# Side-chain swaps in a minibinder against a Corynebacterium HEPN domain protein

The target was the SAV-6107-like HEPN domain-containing protein from Corynebacterium.

Target sequence: MAQGATGSVARMSRSHKGGAVPPETFVIEAERLLELSRTDLVREERLTWAYRAALRAAGAVIQFARKKRRRLPPGSAWEKVRALTGDEEMETWCLRFAPHARLVAQVEMGLVPELSEEQVTEVYQDACNFLDAVRGRVGYLPEVA

Starting binder sequence: DEEVRRILDRLEREFIRIARRRRLNRRQVRILLRFFYRRFDREVEEARGGGRALSEDEAIIYFSDFLDTVSFALEDF

All structures and changes in binding described here are computed predictions, not measurements.

(1) The swap D65L, in binder helix 3, was predicted to impair binding severely. Asp65 had hydrogen-bonded to target Tyr51 and lain against both that residue and Leu55. With leucine, the binder could not be placed reliably on the target. Leucine is similar in size but cannot accept the hydrogen bond, suggesting that this site needed a polar partner. The starting design remained the parent.

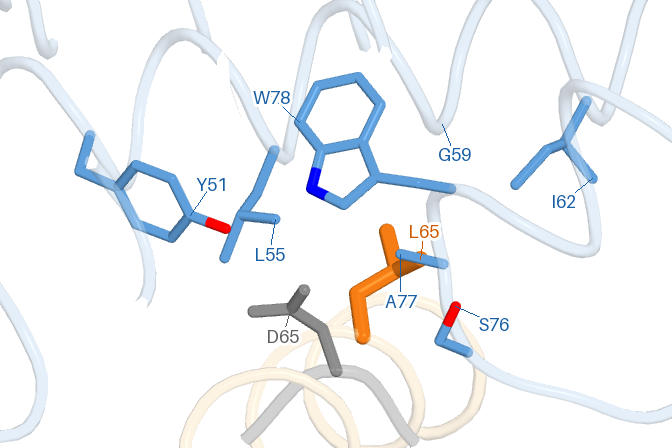
D65L near target Tyr51 and Leu55, with the old side chain gray, the new one orange and target residues blue. Only one of the repeated predictions is pictured each time, with dashes for its possible hydrogen bonds; some don't hold up in repeat predictions, and the text doesn't count them.

(2) A mutant combining E58L and T69I in helix 3 ranked far lower than the parent. Leu58 kept the glutamate's contact with target Phe26 but exchanged Val21 for Arg56, while Ile69 added target Tyr51 to the threonine's contacts with Ala101 and Ala105. Binder Ile61 lost its packing against target Gly59 and Leu72, and binder Tyr62 its hydrogen bond to target Arg56. The hydrophobic replacements may have unseated the helix, though neither could be blamed individually.

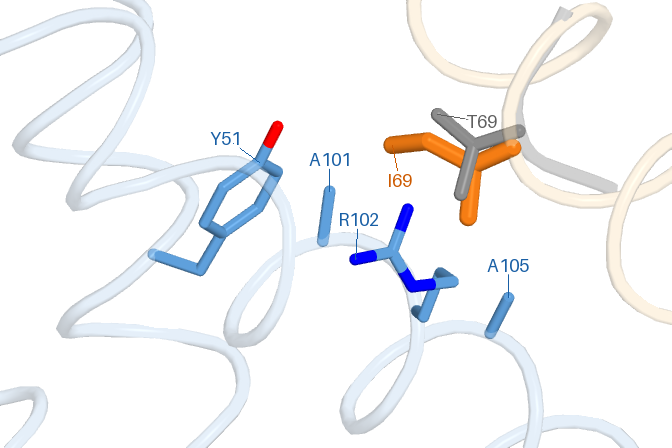
T69I beside target Tyr51, Ala101 and Ala105.

(3) Together, R39H in helix 2 and D57S in helix 3 were expected to reduce affinity. Arg39, although close to the positive target Arg52, had formed a salt bridge with target Glu108, whereas histidine made no lasting contact. Asp57 had hydrogen-bonded to target Gln63 and the Val21 backbone and paired with Arg66, residues that serine only grazed. Either loss could have accounted for the decline.

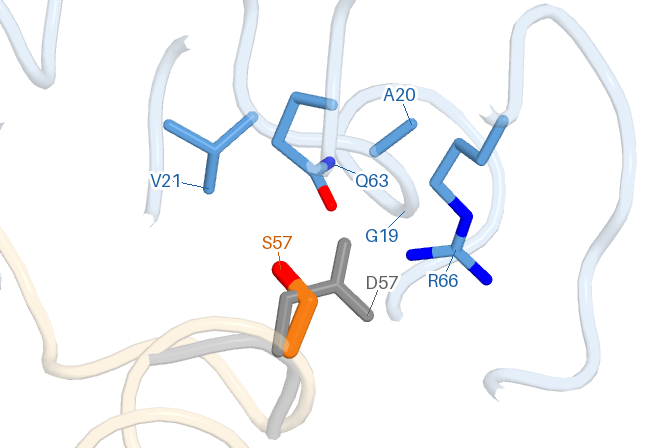
D57S with target Val21, Gln63 and Arg66.

(4) D57Q alone was predicted to be tolerated, without a gain, and was not kept. Glutamine gave up the salt bridge to target Arg66 but retained the hydrogen bonds, added one to the target Gly19 backbone and rested against target Ala20 and Val21. The charge therefore seemed dispensable when a longer polar side chain made other contacts.

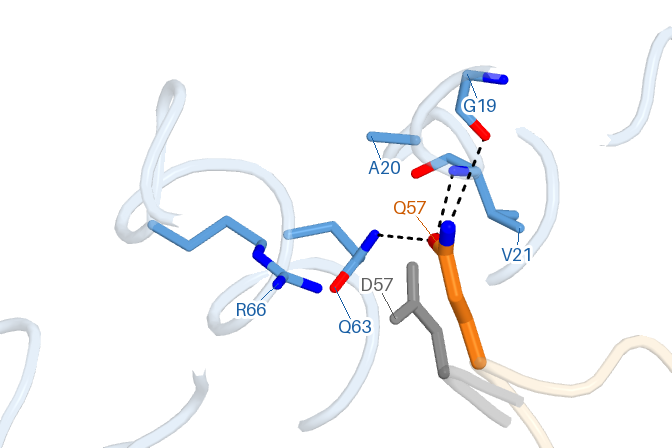
D57Q with target Gly19, Ala20, Val21, Gln63 and Arg66.

(5) The helix 3 swaps D65E and L74F were predicted to destabilize the complex. Glu65 still lay against target Tyr51 and Leu55 but lost the hydrogen bond to Tyr51. Phe74 met target Met109 as leucine had, and binder Asp76 gained a salt bridge to target Arg102. Considered alongside D65L, this suggested that aspartate's reach mattered as well as its polarity, although a cost from L74F could not be excluded.

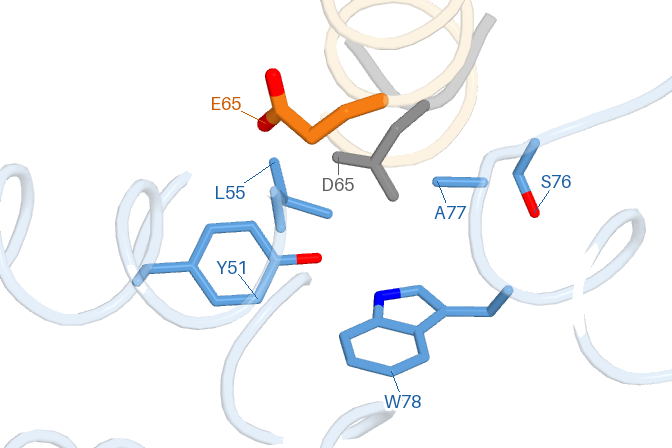
D65E beside target Tyr51 and Leu55.

(6) R52S, in the binder loop preceding helix 3, left predicted binding about the same. The arginine had only brushed target Thr25 and Glu29, while serine hydrogen-bonded to Glu29. The binder shifted, gaining a salt bridge from its Arg21 to target Glu79 but losing one from its Glu43 to target Arg56. These changes may have offset each other, and the parent was retained.

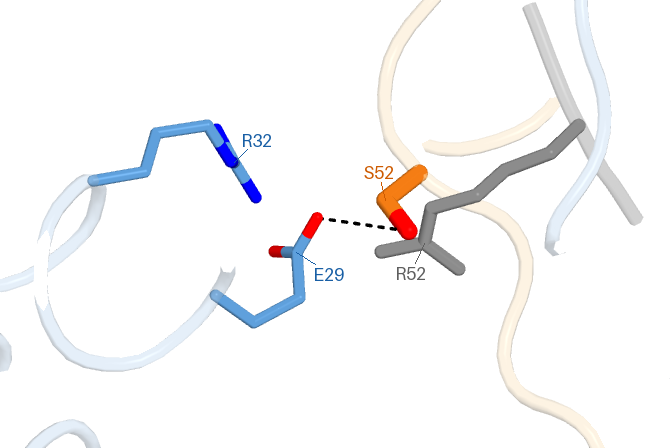
R52S near target Glu29 and Arg32, with the old binder overlaid on the new pose.

(7) The E56H mutant, altered in helix 3, ranked level with the parent and was set aside. Neither side chain engaged the target consistently, which probably explained the indifference.

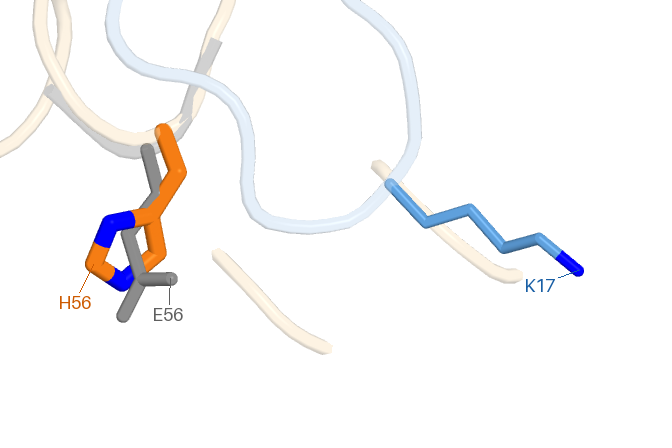
E56H and target Lys17.

(8) V70N, also in helix 3, was predicted to improve binding. Valine had made only glancing contact with target Ala105 and Met109, whereas asparagine settled against Met109. Binder Asp57 gained packing on target Val21, and binder Thr69 lost it on target Ala105. No new hydrogen bond appeared, and the contacts did not clearly explain why a polar residue was preferred. This mutant became the parent.

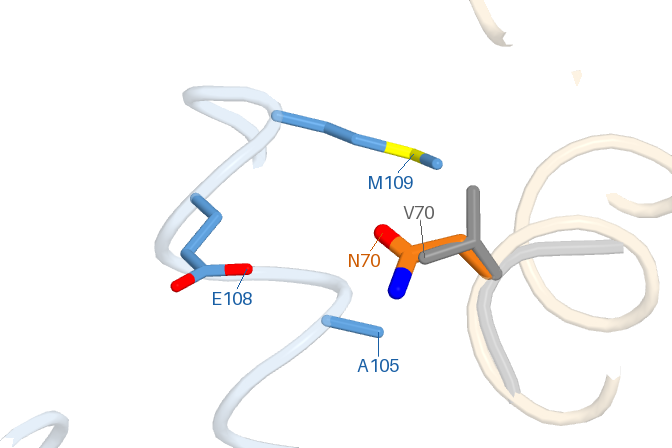
V70N with target Ala105, Glu108 and Met109.

(9) Pairing E43D in helix 2 with F77W at the C-terminus had little effect on expected affinity. The shorter Asp43 kept the salt bridge to target Arg52 but not that to Arg56, and Trp77 lost the phenylalanine's contact with target Leu111. New packing of binder Arg42 and Glu46 against target Arg52 may have compensated. Neither swap was carried forward.

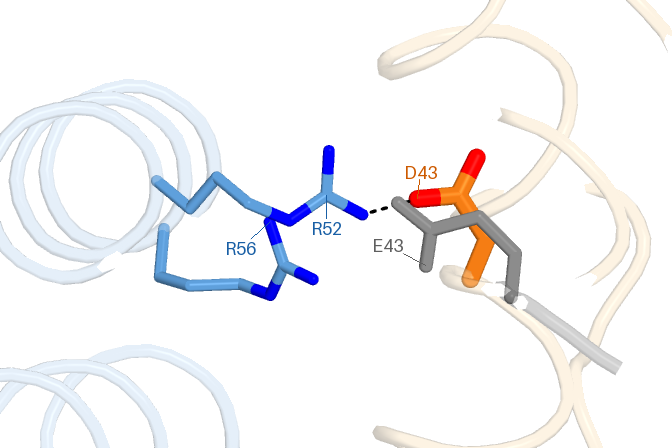
E43D with target Arg52 and Arg56.

(10) E46T in helix 2, together with F72L in helix 3, was expected to enhance affinity greatly. Glu46 had lain against target Trp49 and formed a salt bridge with target Arg52. Thr46 instead packed against target Leu33 and Arg52, hydrogen-bonded to the latter, and bonded through its backbone to target Arg32. A short side chain offering both a methyl and a hydroxyl plausibly suited this mixed surface. Phe72 had scarcely reached target Arg102, and Leu72 made no persistent contact. The contacts pointed to Thr46, but the swaps were not tested apart, and both entered the parent.

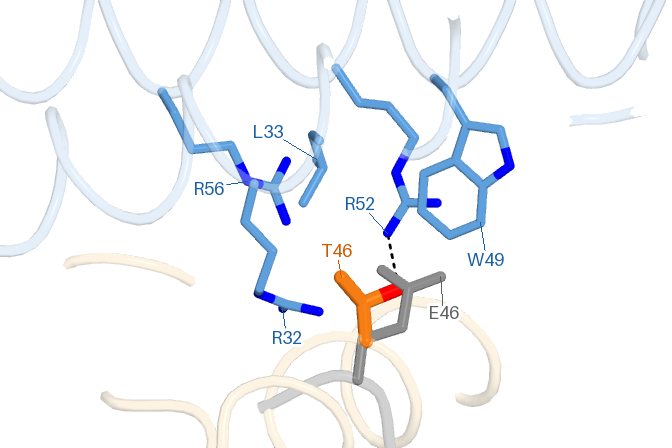
E46T among target Arg32, Leu33, Trp49 and Arg52.

(11) S64G in helix 3 was predicted to be neutral. Glycine lost the serine's hydrogen bonds to target Lys80 and the Gly75 backbone, and binder Asp68 lost contact with target Ser76. These interactions apparently contributed little, but serine was retained.

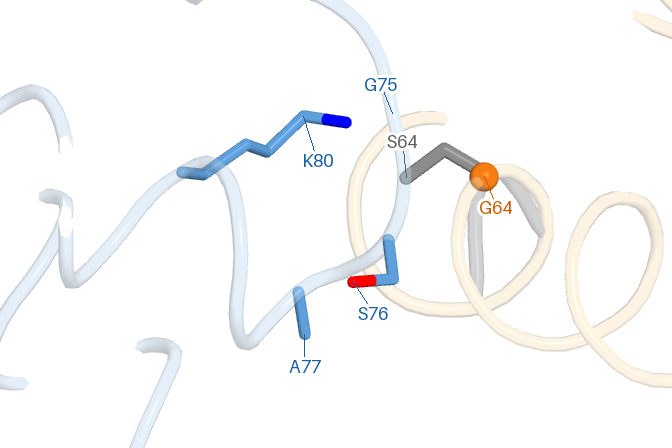
S64G near target Gly75, Ser76 and Lys80.

(12) With G49V in helix 2, the ranking hardly moved and the parent stood. Valine, like glycine, only skirted target Arg32, so its bulk added no packing, and binder Thr46 lost contact with target Leu33.

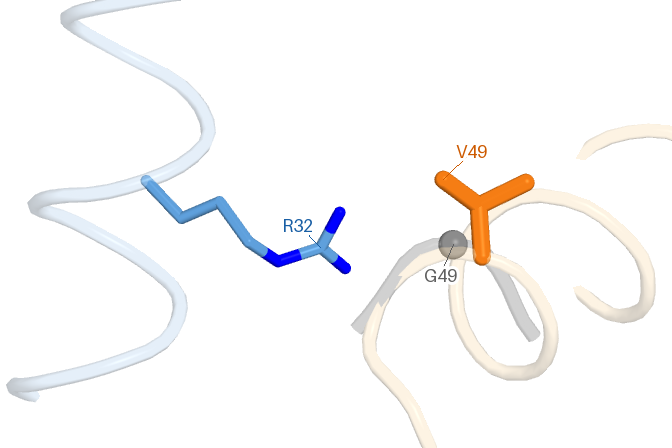
G49V beside target Arg32.

(13) I60M in helix 3 was likewise predicted to be tolerated and was not adopted. Isoleucine had been marginally in contact with target Leu72 and Lys80, and methionine found no stable partner, so there was probably little to lose.

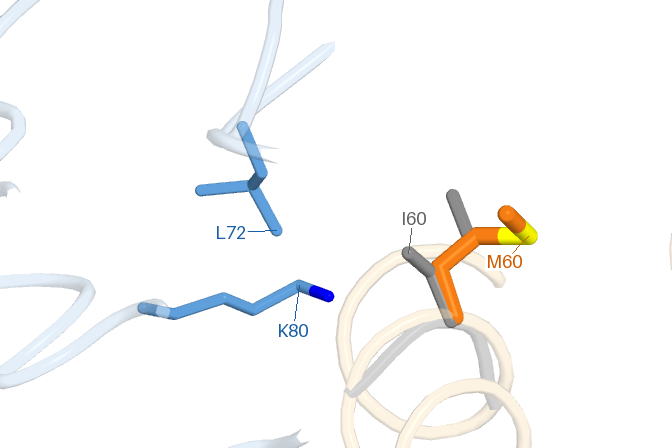
I60M near target Leu72 and Lys80.

(14) Combining F35A in helix 2 with I60D produced no clear change in predicted binding. Ala35 still contacted target Glu108 and Met109, and Asp60 packed against target Leu72 and formed a salt bridge with Lys80. However, the binder moved, and its Thr46 lost the contacts with target Arg32 and Leu33. Gains and losses may have cancelled, and the parent was unchanged.

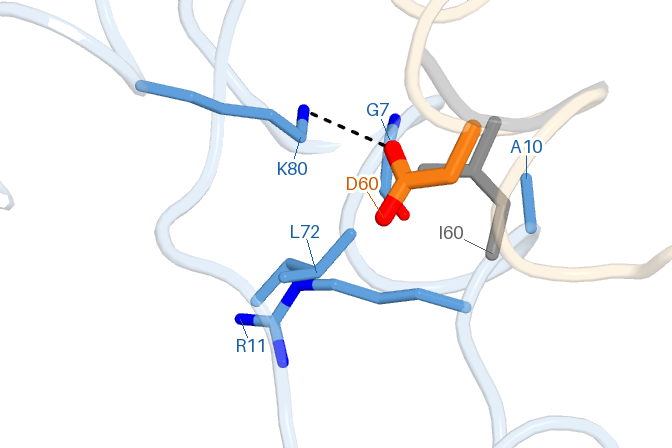
I60D with target Leu72 and Lys80.

(15) The loop swap R52H and the helix 3 swap A73L were jointly predicted to be advantageous. His52 rested on target Glu29, whereas the arginine had rested on Thr25. Ala73 had reached only target Met109, but leucine also covered Ala105 and Gln106, plausibly filling the site better. Binder Ser64 exchanged its hydrogen bond to target Lys80 for one to the Ala77 backbone. Credit could not be divided between the swaps, and both were carried forward.

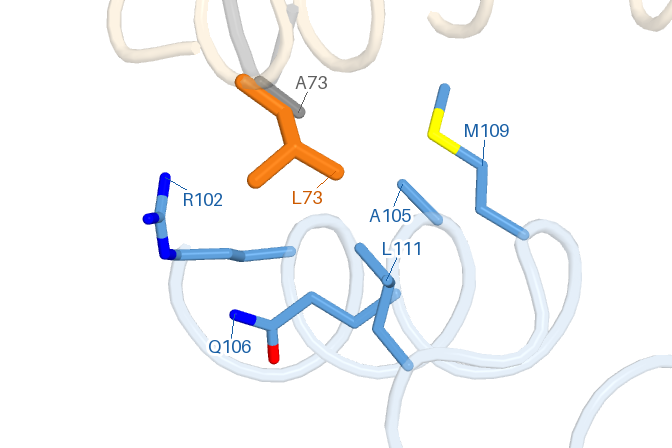
A73L with target Ala105, Gln106 and Met109.

(16) A mutant carrying E58D and L73F, both in helix 3, ranked lower than this parent. The shorter Asp58 nearly lost the glutamate's contact with target Phe26. Phe73 kept target Gln106 and Met109 but traded Ala105 for Leu111. Insufficient reach at 58, excess bulk at 73, or both may have been responsible.

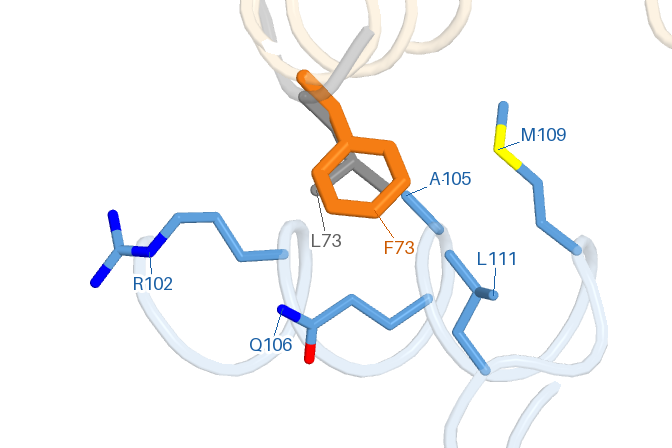
L73F with target Ala105, Gln106, Met109 and Leu111.

The best design was mutant 15, which carried E46T, R52H, V70N, F72L and A73L. It ranked far higher than the starting binder, and its interface was modelled with confidence.

Final binder sequence: DEEVRRILDRLEREFIRIARRRRLNRRQVRILLRFFYRRFDREVETARGGGHALSEDEAIIYFSDFLDTNSLLLEDF

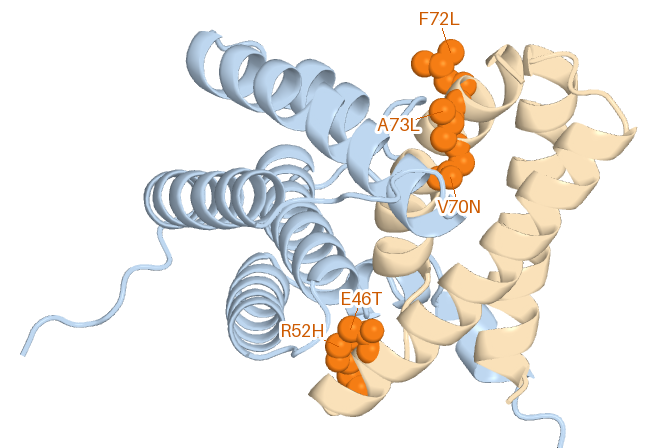
The final complex, with the target pale blue, the binder pale orange and side chains differing from the start as orange spheres.

Overall, the predictions favored an interface built on binder helix 3. The clearest preference was for a short, hydrogen-bonding aspartate at 65, facing target Tyr51. Binder Glu58, Ile61 and Tyr62 packed around target Phe26, although the last two were never varied. Position 57 accepted aspartate or glutamine, both able to hydrogen-bond to target Gln63. Around target Met109, the favored design placed asparagine at 70, leucines at 73 and 74, and phenylalanines at 35 and 77. In helix 2, it presented a small polar threonine at 46 and an acid at 43 to target Arg52, and an arginine at 39 to target Glu108. The binder changes tried at 49, 56, 60 and 64 made little difference. The predictions argued most directly against leucine at 65. They also disfavored, though only as pairs, hydrophobic residues at 58 and 69, His39 with Ser57, Glu65 with Phe74, and Asp58 with Phe73.